The target is a head completion nuclease, possibly a single domain of it. Its binding site lies along a helix and the adjoining loop, together with a neighboring stretch of strand and loop.

Target sequence: MYQGKFKLKNPSKYKGDYNNVIYRSSWELSVMMWCDNNSFITEWSSEELVIPYLCPTDNSFHRYFVDFTIRFSNGKSYWIELKPEKYTIPPNKPKRANKRFITETLQYVKNQAKWKAAEEYAKKHNSTFSVWTENTLSKLGIKILGK

Starting design, an 83-residue minibinder: DEEERESVKQFQAKLKYAINSLERFLDNDEYSEEGIERTLRRFRALERYLEEENKMDPKFIEQFLFLIRAFISVLKDDLKELQ

The two are predicted to dock like this:
Amino acid sequence: MYQGKFKLKNPSKYKGDYNNVIYRSSWELSVMMWCDNNSFITEWSSEELVIPYLCPTDNSFHRYFVDFTIRFSNGKSYWIELKPEKYTIPPNKPKRANKRFITETLQYVKNQAKWKAAEEYAKKHNSTFSVWTENTLSKLGIKILGK
Amino acid sequence: DEEERESVKQFQAKLKYAINSLERFLDNDEYSEEGIERTLRRFRALERYLEEENKMDPKFIEQFLFLIRAFISVLKDDLKELQ
Repeated sequence: MYQGKFKLKNPSKYKGDYNNVIYRSSWELSVMMWCDNNSFITEWSSEELVIPYLCPTDNSFHRYFVDFTIRFSNGKSYWIELKPEKYTIPPNKPKRANKRFITETLQYVKNQAKWKAAEEYAKKHNSTFSVWTENTLSKLGIKILGK
Repeated sequence: DEEERESVKQFQAKLKYAINSLERFLDNDEYSEEGIERTLRRFRALERYLEEENKMDPKFIEQFLFLIRAFISVLKDDLKELQ
């Protein structure tokens, strides 16, 4: 739906290929604008950090591309997944088993697995992994663009 | 530990098979009490394996049990409605 190349005003803050920064949602665009314009953020990246995790629904490791990495001027470093709050809680049990419930439950467990792996990996790299929901963006004063 | 690693691979294969079987049955409103009971037995066997003593990382056990119990819960309700 929302997709395009983000043109940075401050490419020196970006950690990665600043000529190929792609937003895929209005949330991503809003966070990129915030990172680029925020003087308290010294480094940031989008989909540059890759974490392996064991997928519970199959017998293989998968690659998890972290939505954002952000370093603040006080030295604190965050690894961030953007996700609507409803996808951070278990799916509702339906009256009858259906493929939607299977898909939602598998995705929920997959997310929990990759977020747990990201949390542990971040700790080893002196960083904090965090899931940012619409409530998080609101508390940070990040206005979702295009709405 | 190769024996433990092989055991986990076997568990994951059985879990994938059980999920695939469940998905096949759900494409059709004609699935039967017998089919639900067979599918339930598969998931319950997986549940018992995880609940008994094994050396799998507890974090993975928790994730697998959540998934398996979610499917058991809805299948038990479906079975009640057919009975």

The binder meets the site mainly through its first and third helices, and every change is made in the binder. All structures and outcomes here reflect a computer model's view of the interface, not laboratory measurements.

## Step 1

Problem: Is L to E at position 15 predicted to improve on the starting design?

Solution: No, it is a large step backward and is dropped. L15, in the first helix, has no steady target contact, so lost contacts cannot explain why the variant has no reliable placement. A charge may disturb greasy packing nearby.

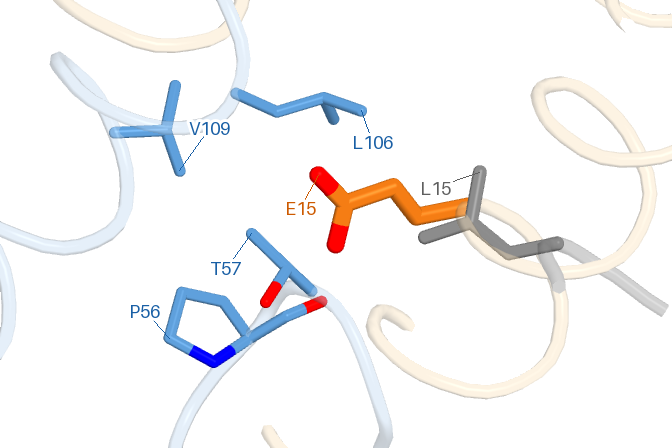
L to E at position 15 near target P56, L106 and V109, with the old side chain gray, the new one orange and target residues blue. Dashes in these pictures mark polar contacts in a single prediction; a bond that most other predictions lack is treated as absent in the text.

## Step 2

Problem: Would K to Q at position 59, with Q to F at position 63, bind less well than the current lead?

Solution: No, the pair is predicted to bind better and is carried forward. In the third helix, position 59 trades a salt bridge to target E120 for a hydrogen bond. Q63 touches only target A113, whereas F63 also reaches V109 and Q112. The ring plausibly covers more nonpolar surface, but neither change is tested alone.

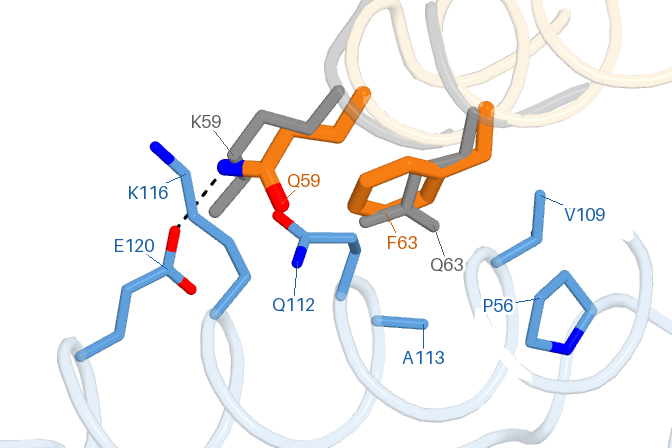
K to Q at position 59 and Q to F at position 63, with target V109, Q112, A113 and E120.

## Step 3

Problem: What is V to M at position 74 likely to do to binding?

Solution: It is predicted to diminish binding sharply. V74, in the third helix, nestles against target P94, A97 and F101. With methionine no dependable complex emerges, perhaps because the longer chain does not fit.

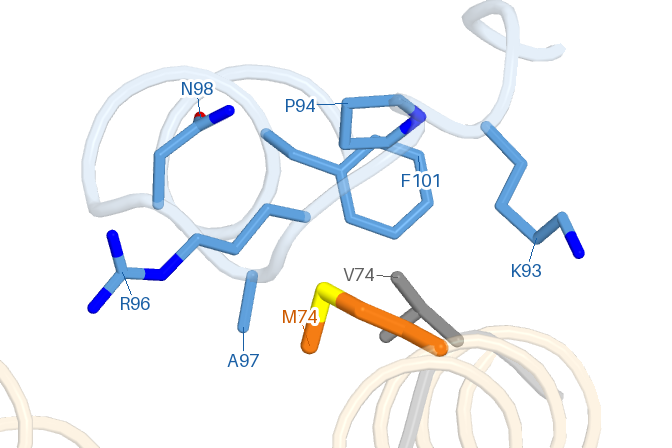
V to M at position 74, with target P94, A97 and F101.

## Step 4

Problem: Is Q to I at position 12, with F to H at position 66, a predicted improvement?

Solution: No, it is a major setback. In the first helix, I12 touches target P56 and N59 but lacks glutamine's hydrogen bonds to them. In the third, polar H66 gives up phenylalanine's hold on target P90, Y108 and V109. Either loss could be responsible.

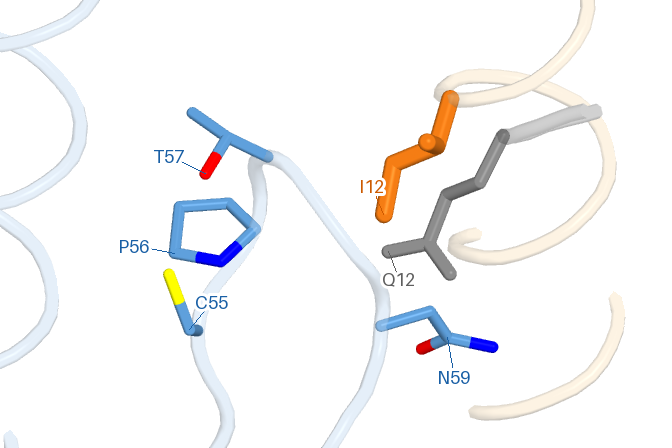
Q to I at position 12, with target P56 and N59.

## Step 5

Problem: Would I to Y at position 19, with D to A at position 78, bind less well?

Solution: Yes, far less well in the prediction. I19, in the first helix, rests on target L106, while D78, in the third, touches target R96 and hydrogen-bonds to the A97 backbone. The variant finds no convincing position. Tyrosine may crowd its spot, and alanine cannot supply that bond, but the effects are inseparable.

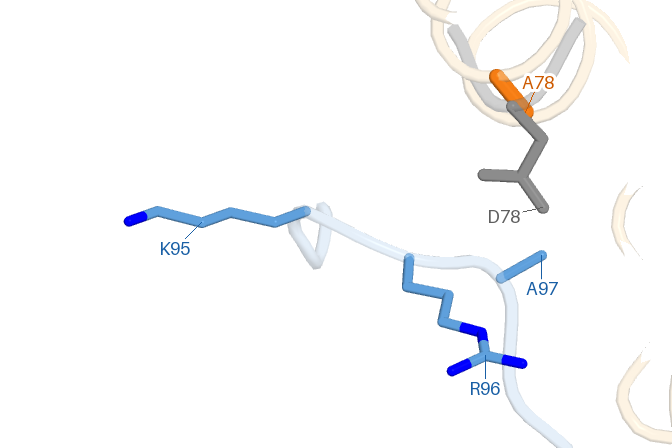
D to A at position 78, with target R96 and A97.

## Step 6

Problem: How is L to I at position 67 likely to affect binding?

Solution: It is predicted to enhance binding and joins the current lead. This third-helix position keeps target L106 and V109 but releases T105. Binder F66 picks up T105, F63 reaches target P56, and V74 reaches target K93. Isoleucine's earlier branch may let its neighbors settle more snugly.

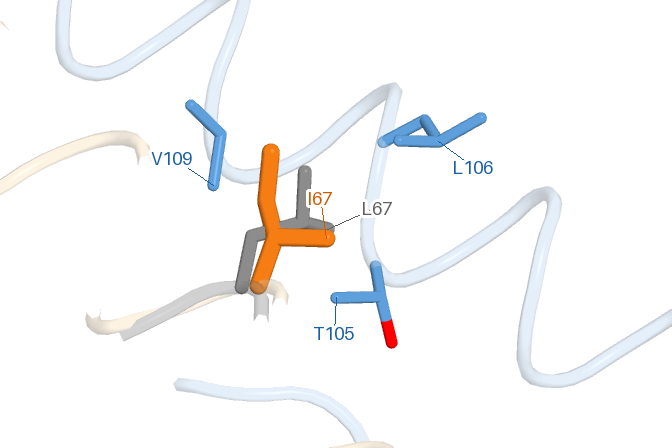
L to I at position 67, with target T105, L106 and V109.

## Step 7

Problem: Is Q to H at position 12 expected to beat the current lead?

Solution: No, they are roughly equal, so glutamine stays. Q12 lies against target P56 and N59. H12 shifts to T57, D58 and N59, hydrogen-bonding to the T57 backbone. Both polar side chains seem to suit this stretch.

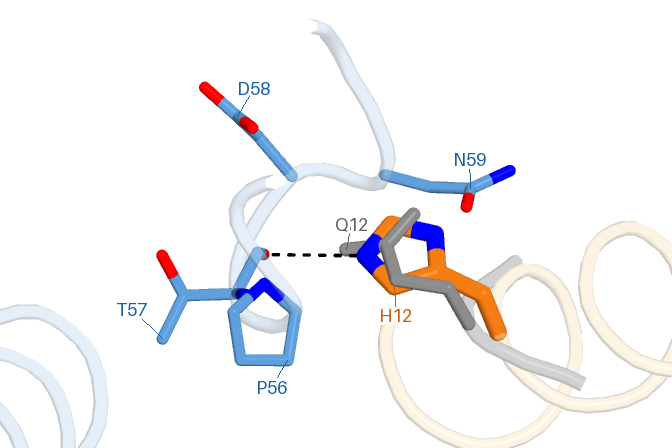
Q to H at position 12, with target T57, D58 and N59.

## Step 8

Problem: Would Q to H at position 12, with F to L at position 71, weaken binding?

Solution: Yes, predicted binding falls steeply. H12 repeats its previous contacts and is harmless alone, which implicates position 71 in the third helix. F71 spans target F101, I102 and T105, but the smaller leucine reaches only F101. Binder F60 and F63 also slip off target P56.

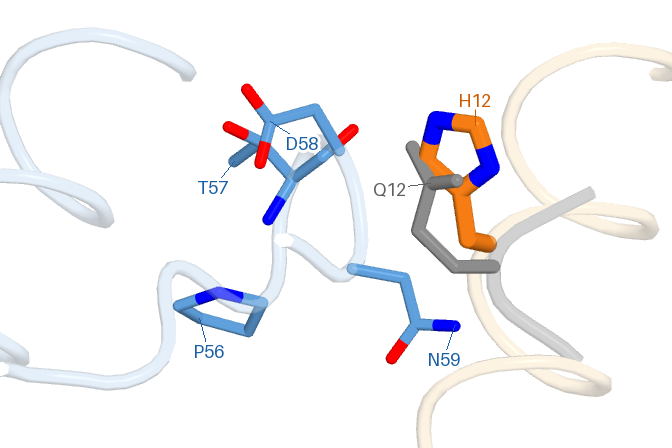
Q to H at position 12, with target T57, D58 and N59.

## Step 9

Problem: What is F to L at position 60 likely to do?

Solution: Predicted binding hardly moves, and phenylalanine stays. F60, in the third helix, covers target L54 and P56, while leucine merely grazes P56. Binder Q12 gains a hydrogen bond to target N59, which may compensate.

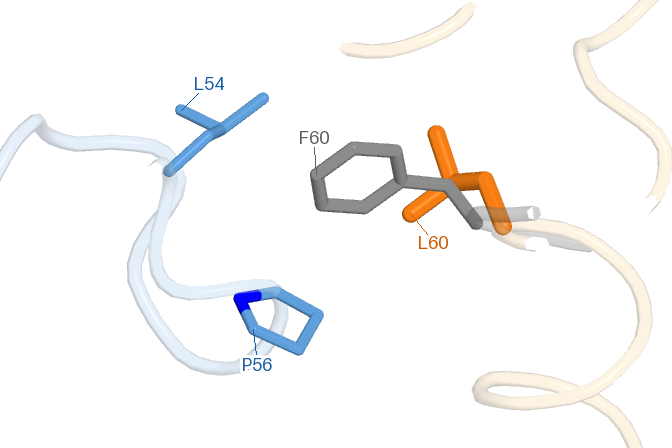
F to L at position 60, with target L54 and P56.

## Step 10

Problem: With I67 in place, is V to M at position 74 a predicted improvement?

Solution: No, it is again far worse. V74 now touches target K93 as well as P94, A97 and F101, and methionine still leaves the binder without a reliable placement.

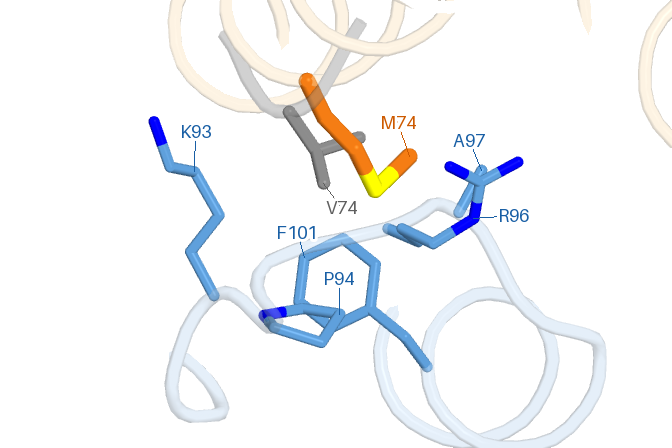
V to M at position 74, with target K93, P94, A97 and F101.

## Step 11

Problem: Would Q to D at position 12 bind less well?

Solution: Yes, much less well, according to the model. Q12's contacts with target P56 and N59 give way to an uncertain complex. Unlike glutamine or histidine, aspartate is short and negative, so target D58 may repel it.

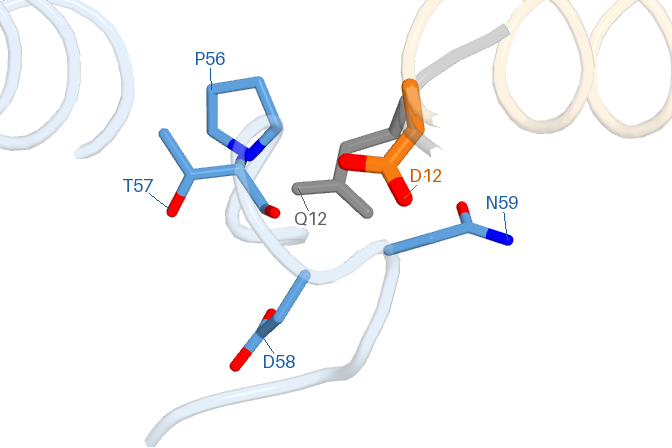
Q to D at position 12, with target P56, D58 and N59.

## Step 12

Problem: What is S to G at position 73 likely to do to binding?

Solution: Little or nothing is predicted, so serine stays. S73, in the third helix, hydrogen-bonds to target K93, which glycine only brushes. That bond appears dispensable.

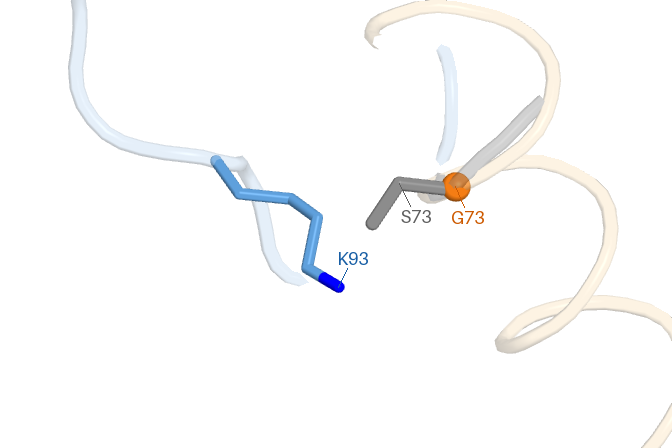
S to G at position 73, with target K93.

## Step 13

Problem: Is Y to K at position 31 predicted to be an improvement?

Solution: No, it is a severe setback. Y31, in a binder loop, leans on target R96, and the variant cannot be placed with confidence. Lysine removes the ring and probably brings like charges together.

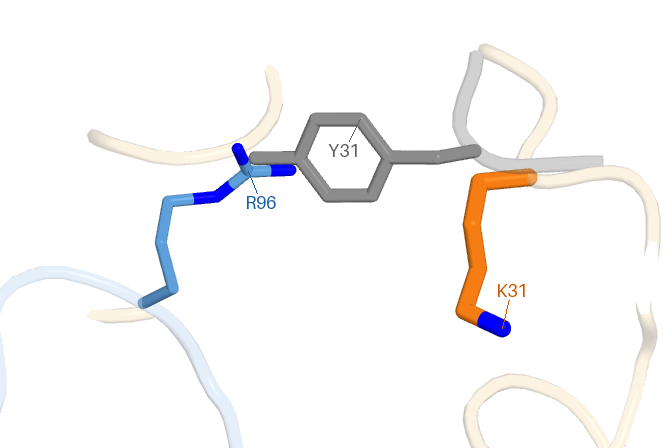
Y to K at position 31, with target R96.

## Step 14

Problem: Would K to R at position 9, with V to M at position 74, bind less well?

Solution: Yes, the predicted loss is large. K9, in the first helix, touches target N59, and arginine keeps its charge. No dependable complex forms, but M74 does that alone, so arginine's effect is unknown.

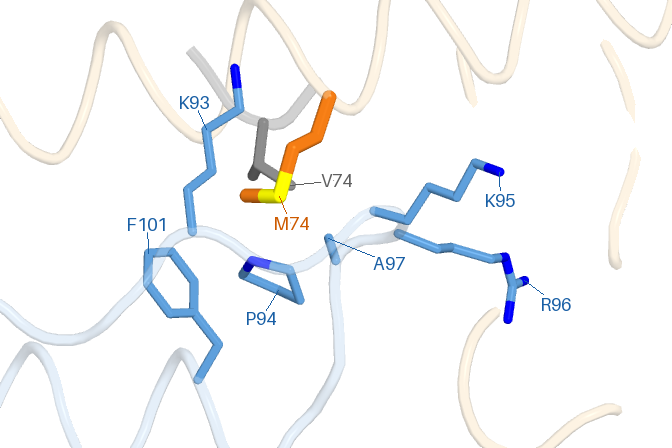
V to M at position 74, with target P94, A97 and F101.

## Step 15

Problem: How is E to H at position 23 likely to affect binding?

Solution: It is expected to diminish binding. E23, in the first helix, only skims target K99 and I102, while histidine sits against both. The added contact does not explain the decline, though losing a negative charge near K99 might.

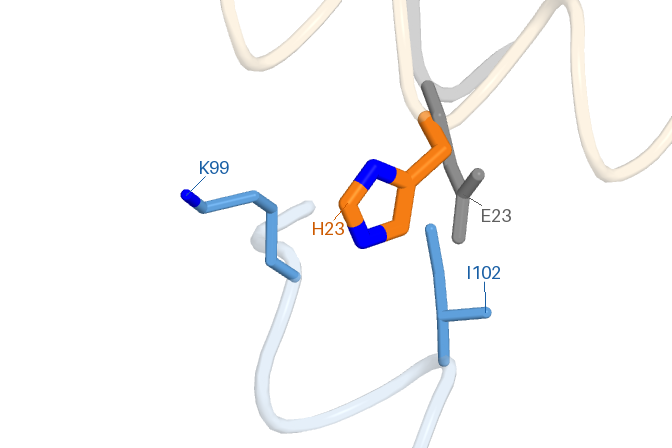
E to H at position 23, with target K99 and I102.

## Step 16

Problem: Is A to M at position 70, with V to M at position 74, a predicted improvement?

Solution: No, it is far worse. A70 and V74 share target F101 from successive helical turns, and the variant has no convincing placement. M70 may add crowding, but M74 alone could account for the result.

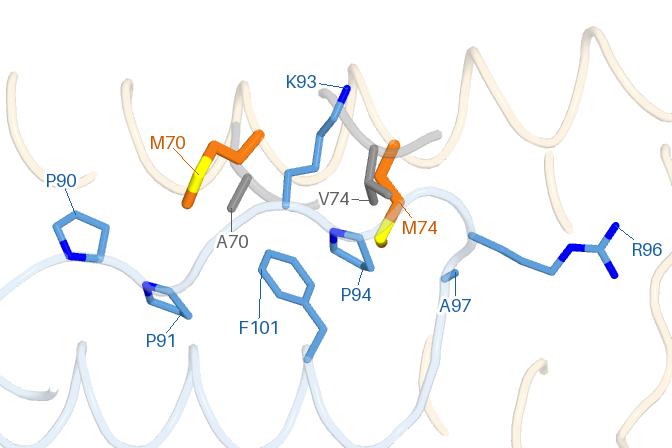
A to M at position 70 and V to M at position 74, with target P94, A97 and F101.

## Step 17

Problem: Would D to E at position 27, with V to M at position 74, bind less well?

Solution: Yes, predicted binding drops heavily. D27, in the first helix, forms a salt bridge with target K99, which glutamate could in principle retain. The complex is again uncertain, and M74 masks any effect of E27.

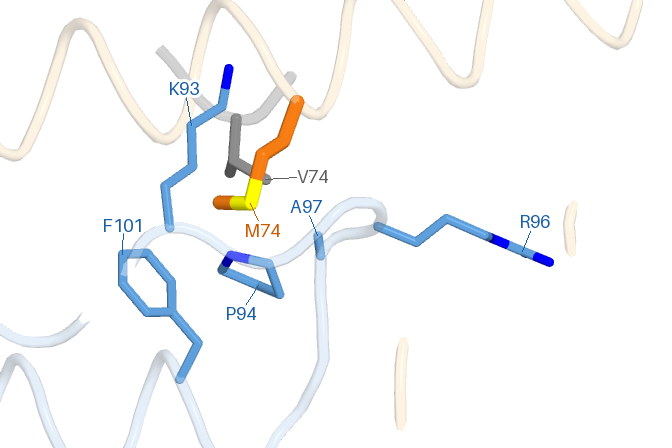
V to M at position 74, with target K93, P94, A97 and F101.

## The final design

The best design comes from step 6 and carries K to Q at position 59, Q to F at position 63 and L to I at position 67. It is predicted to bind far better than the start, with a confidently modelled interface.

Final sequence: DEEERESVKQFQAKLKYAINSLERFLDNDEYSEEGIERTLRRFRALERYLEEENKMDPQFIEFFLFIIRAFISVLKDDLKELQ

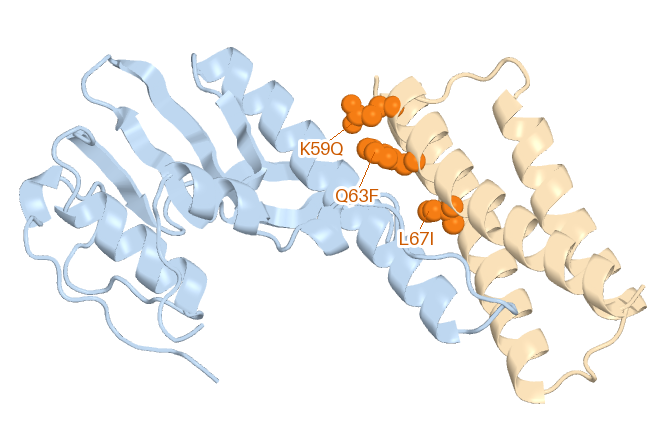
The final complex, with the target pale blue, the binder pale orange and side chains that differ from the start as orange spheres.

The predictions favor a nonpolar face on the binder's third helix: F71 across target F101, I102 and T105, isoleucine at 67 against L106 and V109, and compact valine at 74 against P94, A97 and F101. F63, introduced with Q59, and F66 extend this face, although neither is tested alone.

Around it, they favor binder Y31 beside target R96, glutamate at 23 near target K99, and glutamine or histidine at 12. Binder D27, D77 and D78 complement the target's lysine- and arginine-rich stretch, though their individual worth is untested. Positions 60 and 73 tolerate leucine and glycine, respectively.

The predictions argue against methionine at 74, negative charge at 12 or 15, lysine at 31, histidine at 23 and, most likely, leucine at 71.